# Minibinder edits against quinol monooxygenase YgiN

The target is quinol monooxygenase YgiN from Microbulbifer.

Target sequence: MDGYTVSVVFEANNDQVEEMEEVVKDVYLPSIRESGMREYRWYRSRQNPNTFLLFMTWDSQAAFQAHVNTPHIQKAEADFVSKGILVKPAPESYWQYIKP

Starting binder: DEDEDEDEDEEEEEENATEEEQEILRQMRRIRKNFRPLAPVYVYLRRNGTEEGIEAVFAIYTPLKKKYVALKKQLAEARARR

Modelled complex:
Amino acid sequence: MDGYTVSVVFEANNDQVEEMEEVVKDVYLPSIRESGMREYRWYRSRQNPNTFLLFMTWDSQAAFQAHVNTPHIQKAEADFVSKGILVKPAPESYWQYIKP
Amino acid sequence: DEDEDEDEDEEEEEENATEEEQEILRQMRRIRKNFRPLAPVYVYLRRNGTEEGIEAVFAIYTPLKKKYVALKKQLAEARARR
């Protein structure tokens, strides 16, 4: 099964980069323990230190949707707005595995 | 002020600040309180809304964040004058 792969790019406001790092820490362990999780990796852009990439693969679209609905993701999303972390809505991209 | 639920550490910092700094800190807290009702709306729209709805939330949020950042700069300048 190819899984369901999603990438998300988060651009943090300059004054909130540490808060974004705390969100990453807070969501990491709960997320990797979720049913249907295959891969869950955070990266920091080398070109723009305020930019974060989340790259993840789930067993299915339903598993991804369950992840989105967890309390730890809902709290992170609330923090993005209530703490003024995001510059703009975080674009999501969906990927299909290409078997060469 | 009556909206210091999650910000008690900031109120302690405010108590150690000058009168000018205390006023700036209070304004910053009020803007963060203004972010508060946008958070559950954003969470809801992430699951039930449209891209346009999310953009509308950020159209309200972005000017508030800009004002907040300007106040942070004013606070830093006030602290430098001590």

All structures and outcomes described here are computed predictions, and none rests on a binding measurement.

## Trial 1: R47K and F58Y

R47K with F58Y gives a large predicted loss against the starting design, the initial parent. In the parent, R47 on binder helix 1 forms a salt bridge with target E77 and a hydrogen bond to the target V68 backbone. F58 on helix 2 rests on target loop residues L86, K88 and P89. Lysine offers fewer hydrogen-bond donors, and tyrosine adds a hydroxyl to a largely nonpolar contact. Either could matter, but the variant has no reliable pose to inspect.

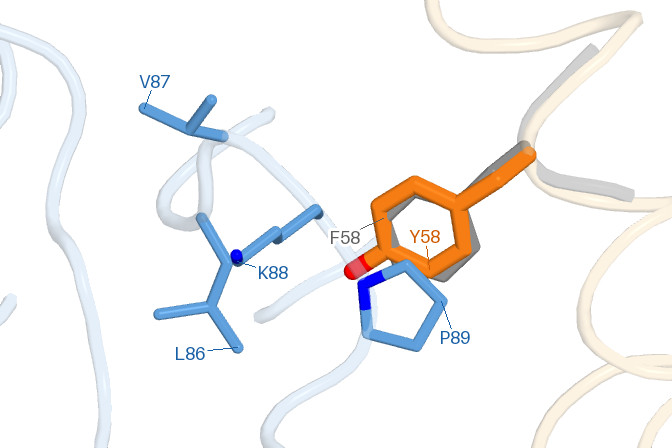
F58Y is shown with target L86, V87, K88 and P89, with the old side chain gray, the new one orange and target residues blue. These views use one predicted model apiece and draw its polar contacts as dashes; a bond that most other predictions lack is treated as absent in the text.

## Trial 2: R46V and G53Q

The R46V and G53Q variant is expected to be a much weaker binder. R46 on binder helix 1 pairs with target E77 and E92, which the short, neutral valine cannot do. G53 on helix 2 has no lasting target contact. The variant's placement is uncertain, and neither edit can be singled out.

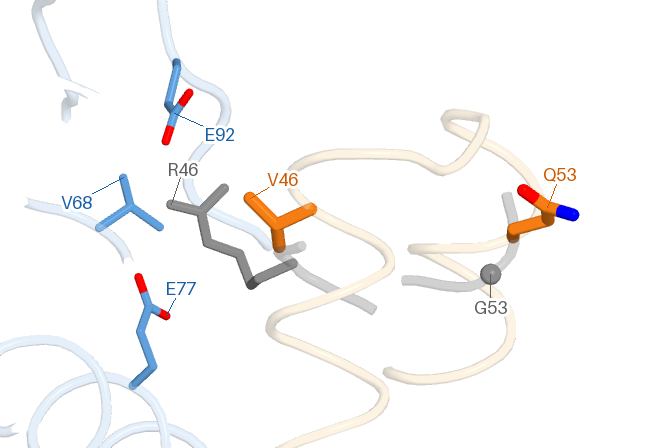
R46V and G53Q are shown with target V68, E77 and E92.

## Trial 3: Y44R and R46L

With Y44R and R46L, predicted affinity is far lower. Leucine removes the charge facing target E77 and E92. Binder Y44 is outside the interface, so arginine there might act through the binder's own fold. No dependable complex emerges to distinguish these effects.

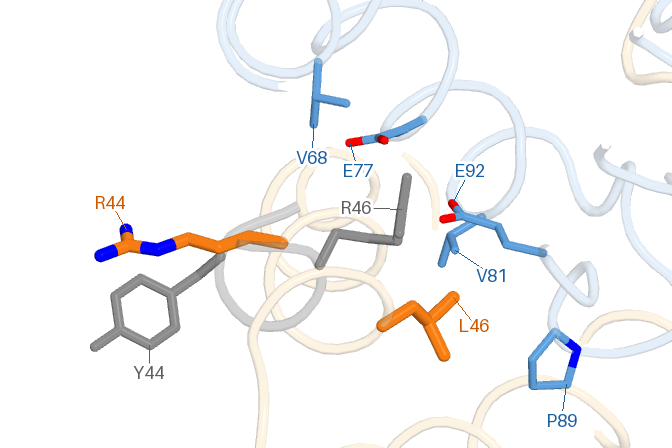
R46L and Y44R are overlaid on the parent's pose, with target V68, E77, V81, P89 and E92.

## Trial 4: R32E and R46L

R32E with R46L is inferior by the score, and the binder shifts on the target. L46 gives up arginine's salt bridges and only grazes target P89. Binder position 32, previously free of steady contacts, now meets target K83. Binder I31 and F35 gain packing along the target helix, while A39, Y42 and V43 lose contacts with target S82, E77 and Q74, respectively. The new contacts apparently fail to compensate.

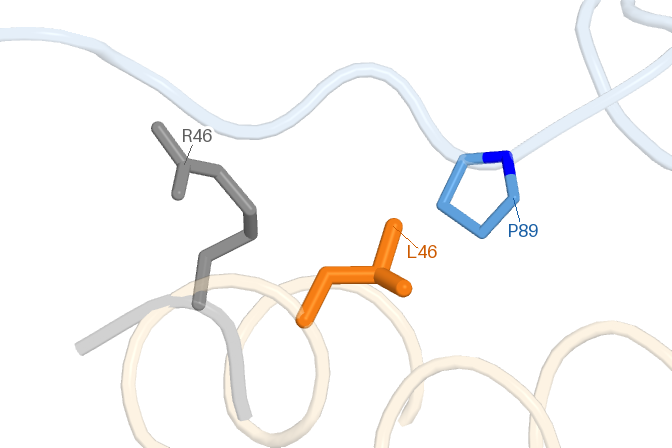
R46L is shown with target P89, with the parent laid onto the variant's pose.

## Trial 5: D5E and E55D

D5E with E55D yields a predicted gain, and this variant becomes the parent. Both edits preserve negative charge. Position 5, in a binder loop, has no steady target contact before or after. On helix 2, the shorter D55 brushes target P89, where E55 had no regular contact. So faint a contact does not explain the gain.

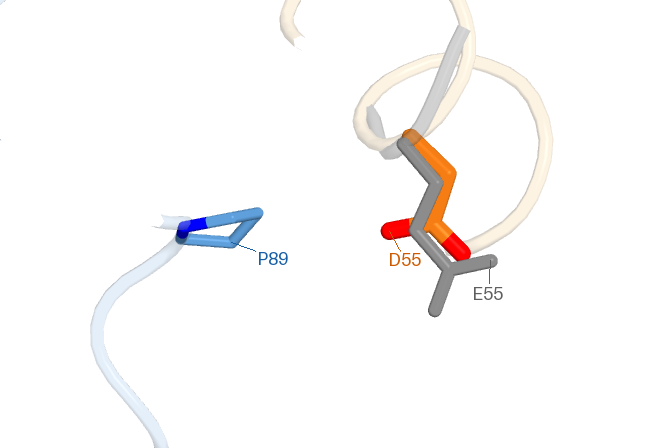
E55D is shown with target P89.

## Trial 6: E23P and R46L

Combining E23P with R46L makes the design much less likely to bind, by the model. Binder E23 is away from the interface, but proline lacks a backbone amide hydrogen and may disturb helix 1. Leucine again removes the charge that pairs with target E77 and E92. The pose is unresolved, leaving each edit's share unknown.

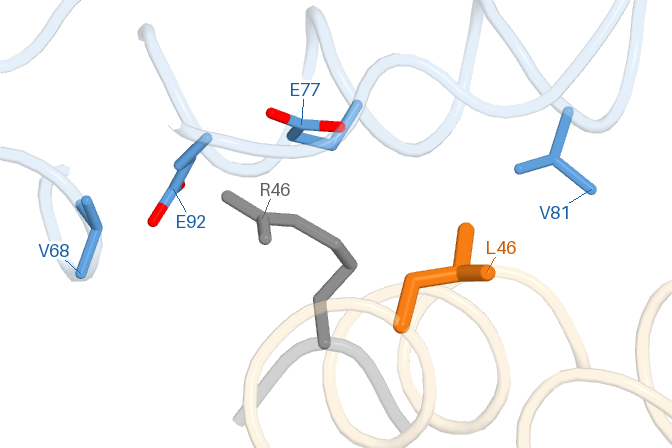
R46L is shown with target V68, E77, V81 and E92.

## Trial 7: R46Y and Y61F

Predicted affinity falls sharply with R46Y and Y61F, and no credible pose remains. The parent's Y61, on helix 2, lies against target V81, G84 and L86 and hydrogen-bonds to target N13 and the loop backbone. Phenylalanine keeps the ring but lacks the hydroxyl, which may help anchor it. Tyrosine at binder position 46 also forfeits the salt bridges there.

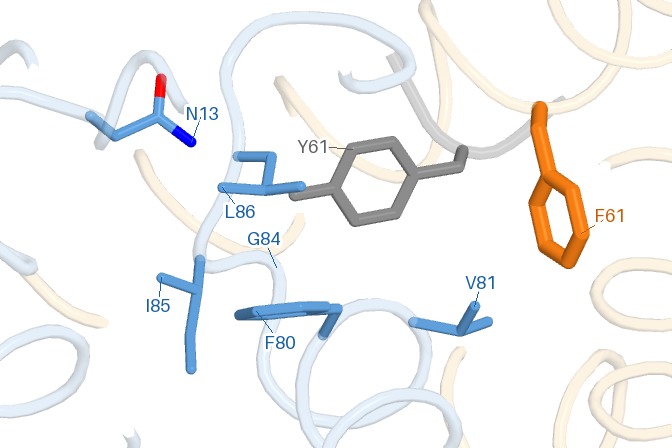
Y61F is shown with target N13, F80, V81, G84, I85 and L86.

## Trial 8: F58Y and K65L

F58Y with K65L is far inferior by the score. K65 on binder helix 2 forms a salt bridge with target D15 and a hydrogen bond to the target G84 backbone, and leucine's side chain can supply neither. Y58 adds a polar group where phenylalanine met target L86 and P89. Both are plausible costs, though the model cannot place the variant reliably.

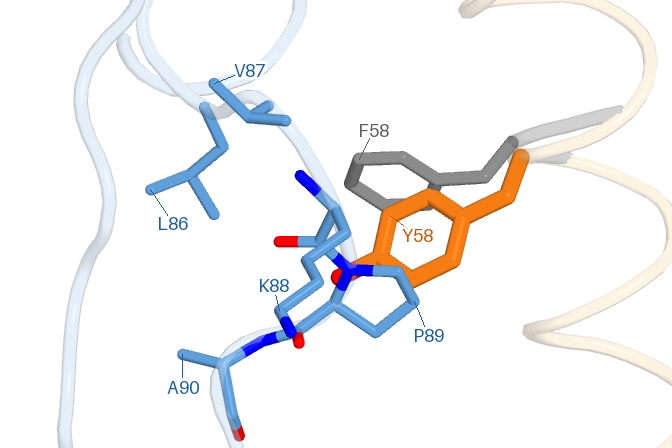
F58Y is overlaid on the parent's pose, with target L86, V87, K88, P89 and A90.

## Trial 9: Y61P and K65Y

A large predicted loss follows Y61P and K65Y, and the binding geometry becomes uncertain. Proline removes the ring and hydroxyl that engage the target loop around G84, and it may kink binder helix 2. One turn along, tyrosine replaces the positive charge that suits target D15.

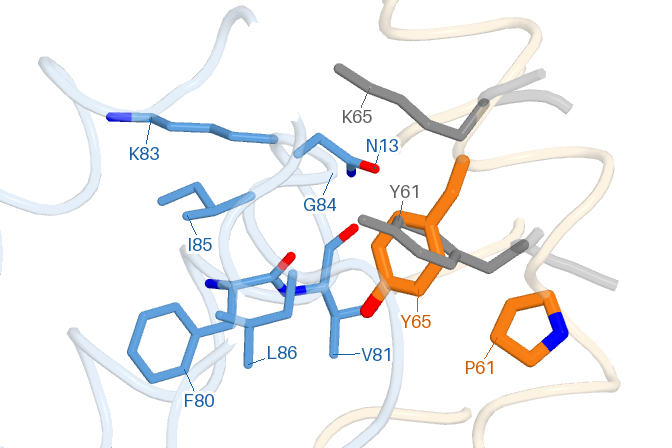
K65Y and Y61P are shown with target N13, F80, V81, K83, G84, I85 and L86.

## Trial 10: V69L and K72F

The design carrying V69L and K72F is expected to be a far weaker binder. On the parent's helix 2, V69 only skims target D15, while K72 forms a salt bridge with it. The edits put larger nonpolar groups beside that carboxylate, probably a poor match, although no trustworthy pose confirms this.

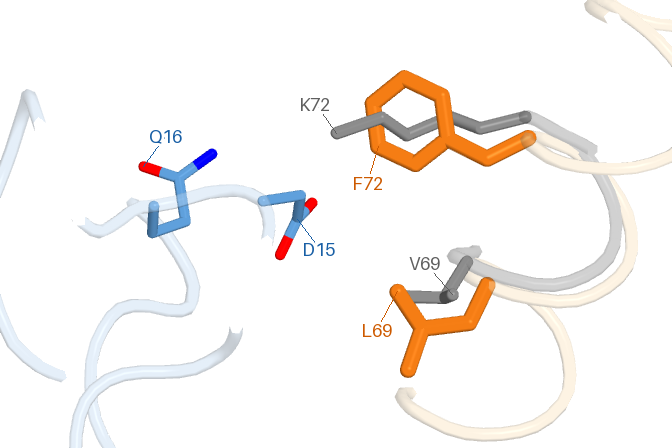
K72F and V69L are overlaid on the parent's pose, with target D15 and Q16.

## Trial 11: R46K and Y61R

R46K with Y61R leaves predicted affinity much lower. Binder K46 keeps the salt bridge with target E92 but loses that with E77. Binder R61 still lies against target V81 and G84 and bonds to the L86 backbone, but loses tyrosine's packing on L86 and its hydrogen bonds to N13 and G84. Elsewhere, binder F58 reaches target V87, A39 leaves target V81, and K72 loses its salt bridge with target D15. A flexible arginine seems to fit this loop less well than tyrosine, though its effect is not isolated.

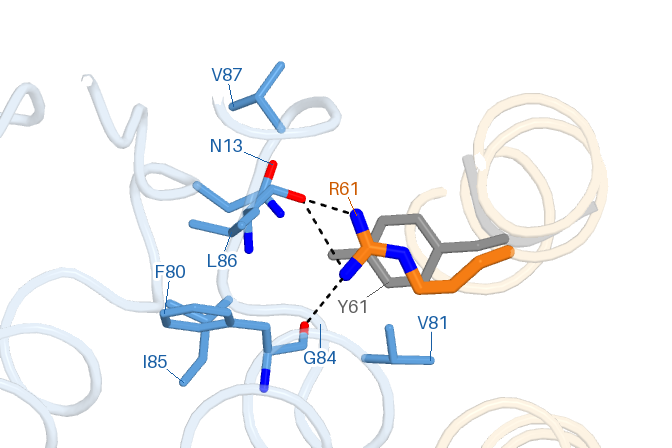
Y61R is shown with target N13, F80, V81, G84, I85, L86 and V87.

## Trial 12: R47H and F58M

With R47H and F58M, the design is far less likely to bind, by the model, and has no well-defined pose. The parent's R47 bonds to target N69 and the V68 backbone and pairs with target E77. Histidine, shorter and mostly neutral, is unlikely to span these partners. Methionine remains hydrophobic but lacks the flat ring that covered target L86, K88 and P89.

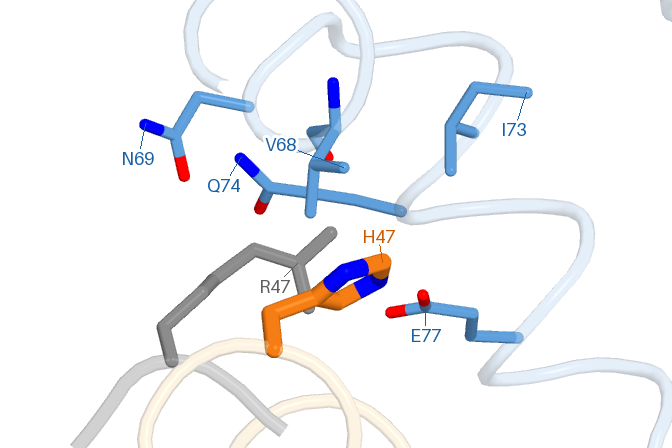
R47H is overlaid on the parent's pose, with target V68, N69, I73, Q74 and E77.

## Trial 13: R46H and F58G

R46H with F58G produces a steep predicted loss, with no convincing placement. Glycine removes the whole side chain resting on the target loop at L86, K88 and P89, and may loosen binder helix 2. Histidine is unlikely to keep arginine's salt bridges with target E77 and E92.

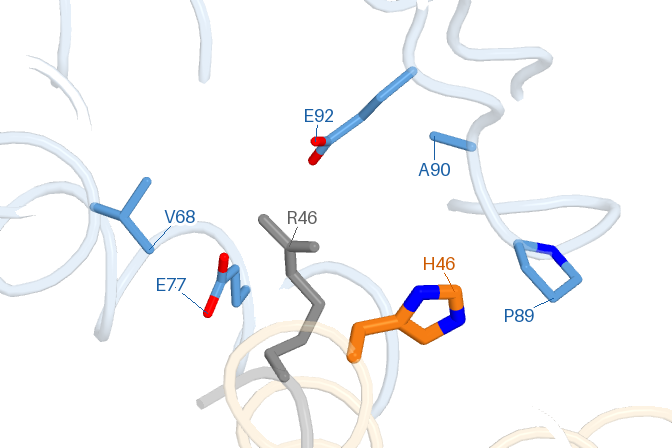
R46H is overlaid on the parent's pose, with target V68, E77, P89, A90 and E92.

## Trial 14: R32Q and P37K

R32Q with P37K is superior by the score, and both edits pass into the new parent. Neither position on binder helix 1 makes steady target contact before or after, so contacts do not explain the result. Replacing proline may regularize the helix between interface residues F35 and A39, but the gain cannot be assigned to either edit.

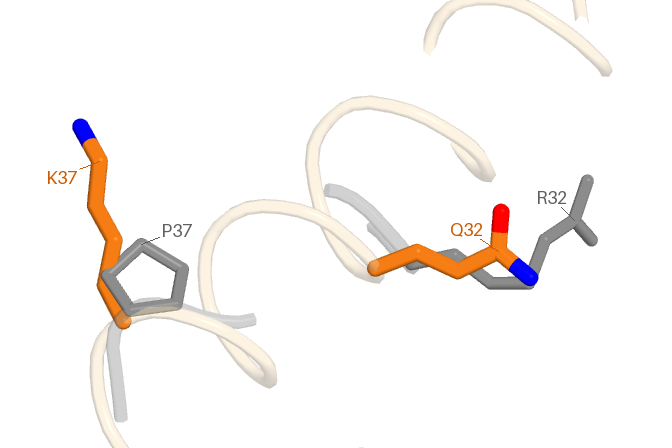
R32Q and P37K are shown, with no target residue close enough to draw.

## Trial 15: Y42E and Y61L

The Y42E and Y61L variant is expected to be a much weaker binder, and its pose is undetermined. Binder Y42 lies against target E77 and V81, so glutamate trades a ring for a charge that may repel E77. Leucine at binder position 61 lacks the ring and hydroxyl of a tyrosine that, in this parent, bonds to the backbone of target G84, I85 and L86.

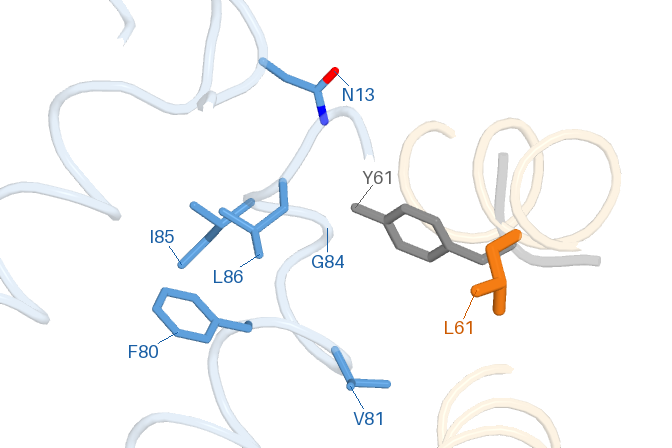
Y61L is shown with target N13, F80, V81, G84, I85 and L86.

## Trial 16: E19D and E77A

Binder edits E19D and E77A leave predicted affinity essentially unchanged, and the parent is retained. These positions, on helices 1 and 2 respectively, have no lasting target contact in either design, consistent with their tolerance.

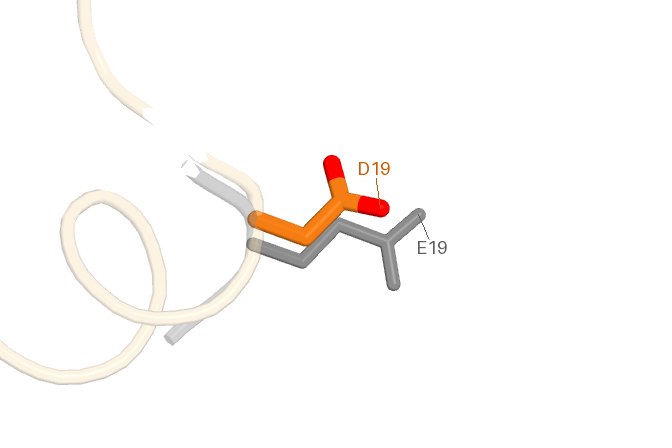
E19D is shown, with no target residue near enough to draw.

## Trial 17: R30L and E51A

R30L with E51A is about level by the score and is not kept. The edits remove a positive charge from binder helix 1 and a negative charge from helix 2. Neither old nor new side chains engage the target steadily.

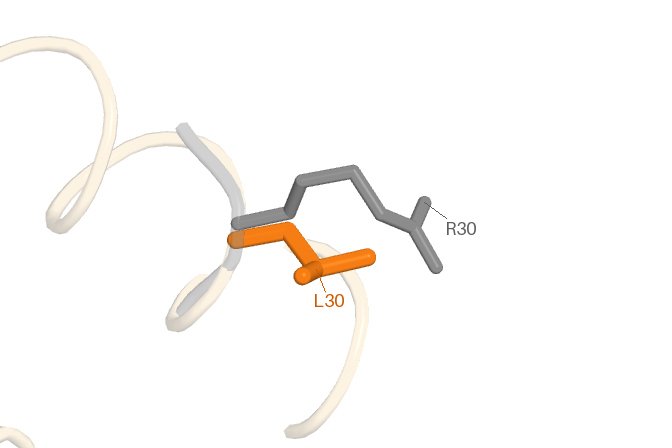
R30L is shown, with no target residue within drawing range.

## Trial 18: R46L and K73G

With R46L and K73G, the design is about as likely to bind, by the model, and the parent stands. Binder L46 still rests on target E77 but loses the salt bridges with E77 and E92 and a hydrogen bond to the A90 backbone. Binder R47 loses its salt bridge with target E92 but gains hydrogen bonds to target N69 and the V68 backbone, which may compensate. Binder position 73 stays outside the interface. R46 is thus dispensable here, and the earlier predicted losses involving R46L may reflect the accompanying edits or the different parents.

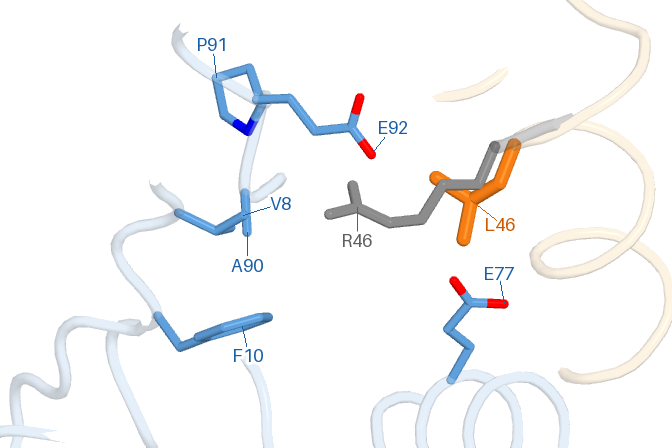
R46L is shown with target V8, F10, E77, A90, P91 and E92.

## Trial 19: F35Y and K72E

F35Y with K72E gives a predicted loss, so neither is kept. On binder helix 1, Y35 preserves phenylalanine's contacts with target S82 and G84. On helix 2, E72 replaces a salt bridge with a negative charge close to target D15. That repulsion is the likelier cause, although the edits are not tested separately.

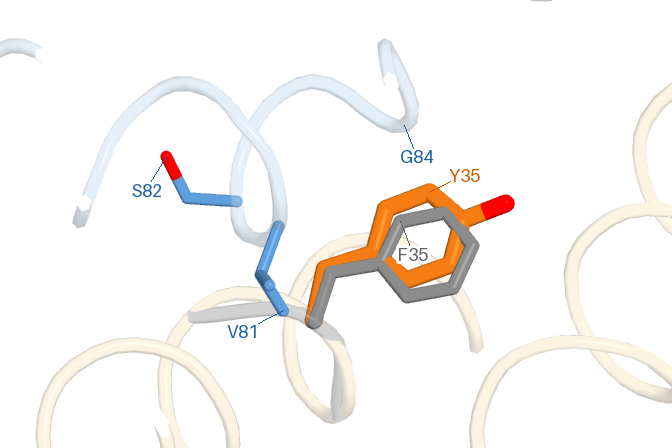
F35Y is shown with target V81, S82 and G84.

## The resulting design

The best design overall comes from trial 14 and carries D5E, R32Q, P37K and E55D.

Final binder: DEDEEEDEDEEEEEENATEEEQEILRQMRRIQKNFRKLAPVYVYLRRNGTEEGIDAVFAIYTPLKKKYVALKKQLAEARARR

It is expected to be a much stronger binder than the starting design, and its interface is modelled with confidence. All the edits lie outside the main contacts, so their benefit is probably indirect.

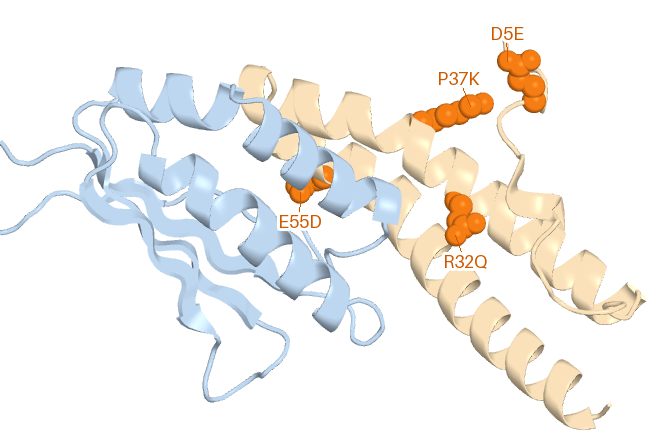
The whole final complex is shown with the target pale blue, the binder pale orange and the side chains that differ from the start as orange spheres.

## What the target wants from a binder

The predictions favor keeping the starting interface, though paired edits leave individual contributions uncertain. On binder helix 1, aromatic F35 and Y42 and compact A39 and V43 cover the target surface from E77 to G84. Long, positive R46 and R47 suit target E77 and E92, although leucine at position 46 is tolerated in one background.

On binder helix 2, the predictions favor hydrophobic I54 and F58 against the target loop around P89. They favor tyrosine at position 61, which combines ring packing with hydrogen bonds to the target backbone from G84 to L86, and lysines at 65 and 72 beside target D15. Every variant altering binder position 47, 58, 61 or 65 shows a large predicted loss, even with conservative substitutions.

The predictions argue against acidic side chains facing target D15 or E77, nonpolar replacements for the lysines near D15, and new prolines in the binder's helices. They favor refining positions outside the main contacts while preserving the aromatic and basic side chains that face the target.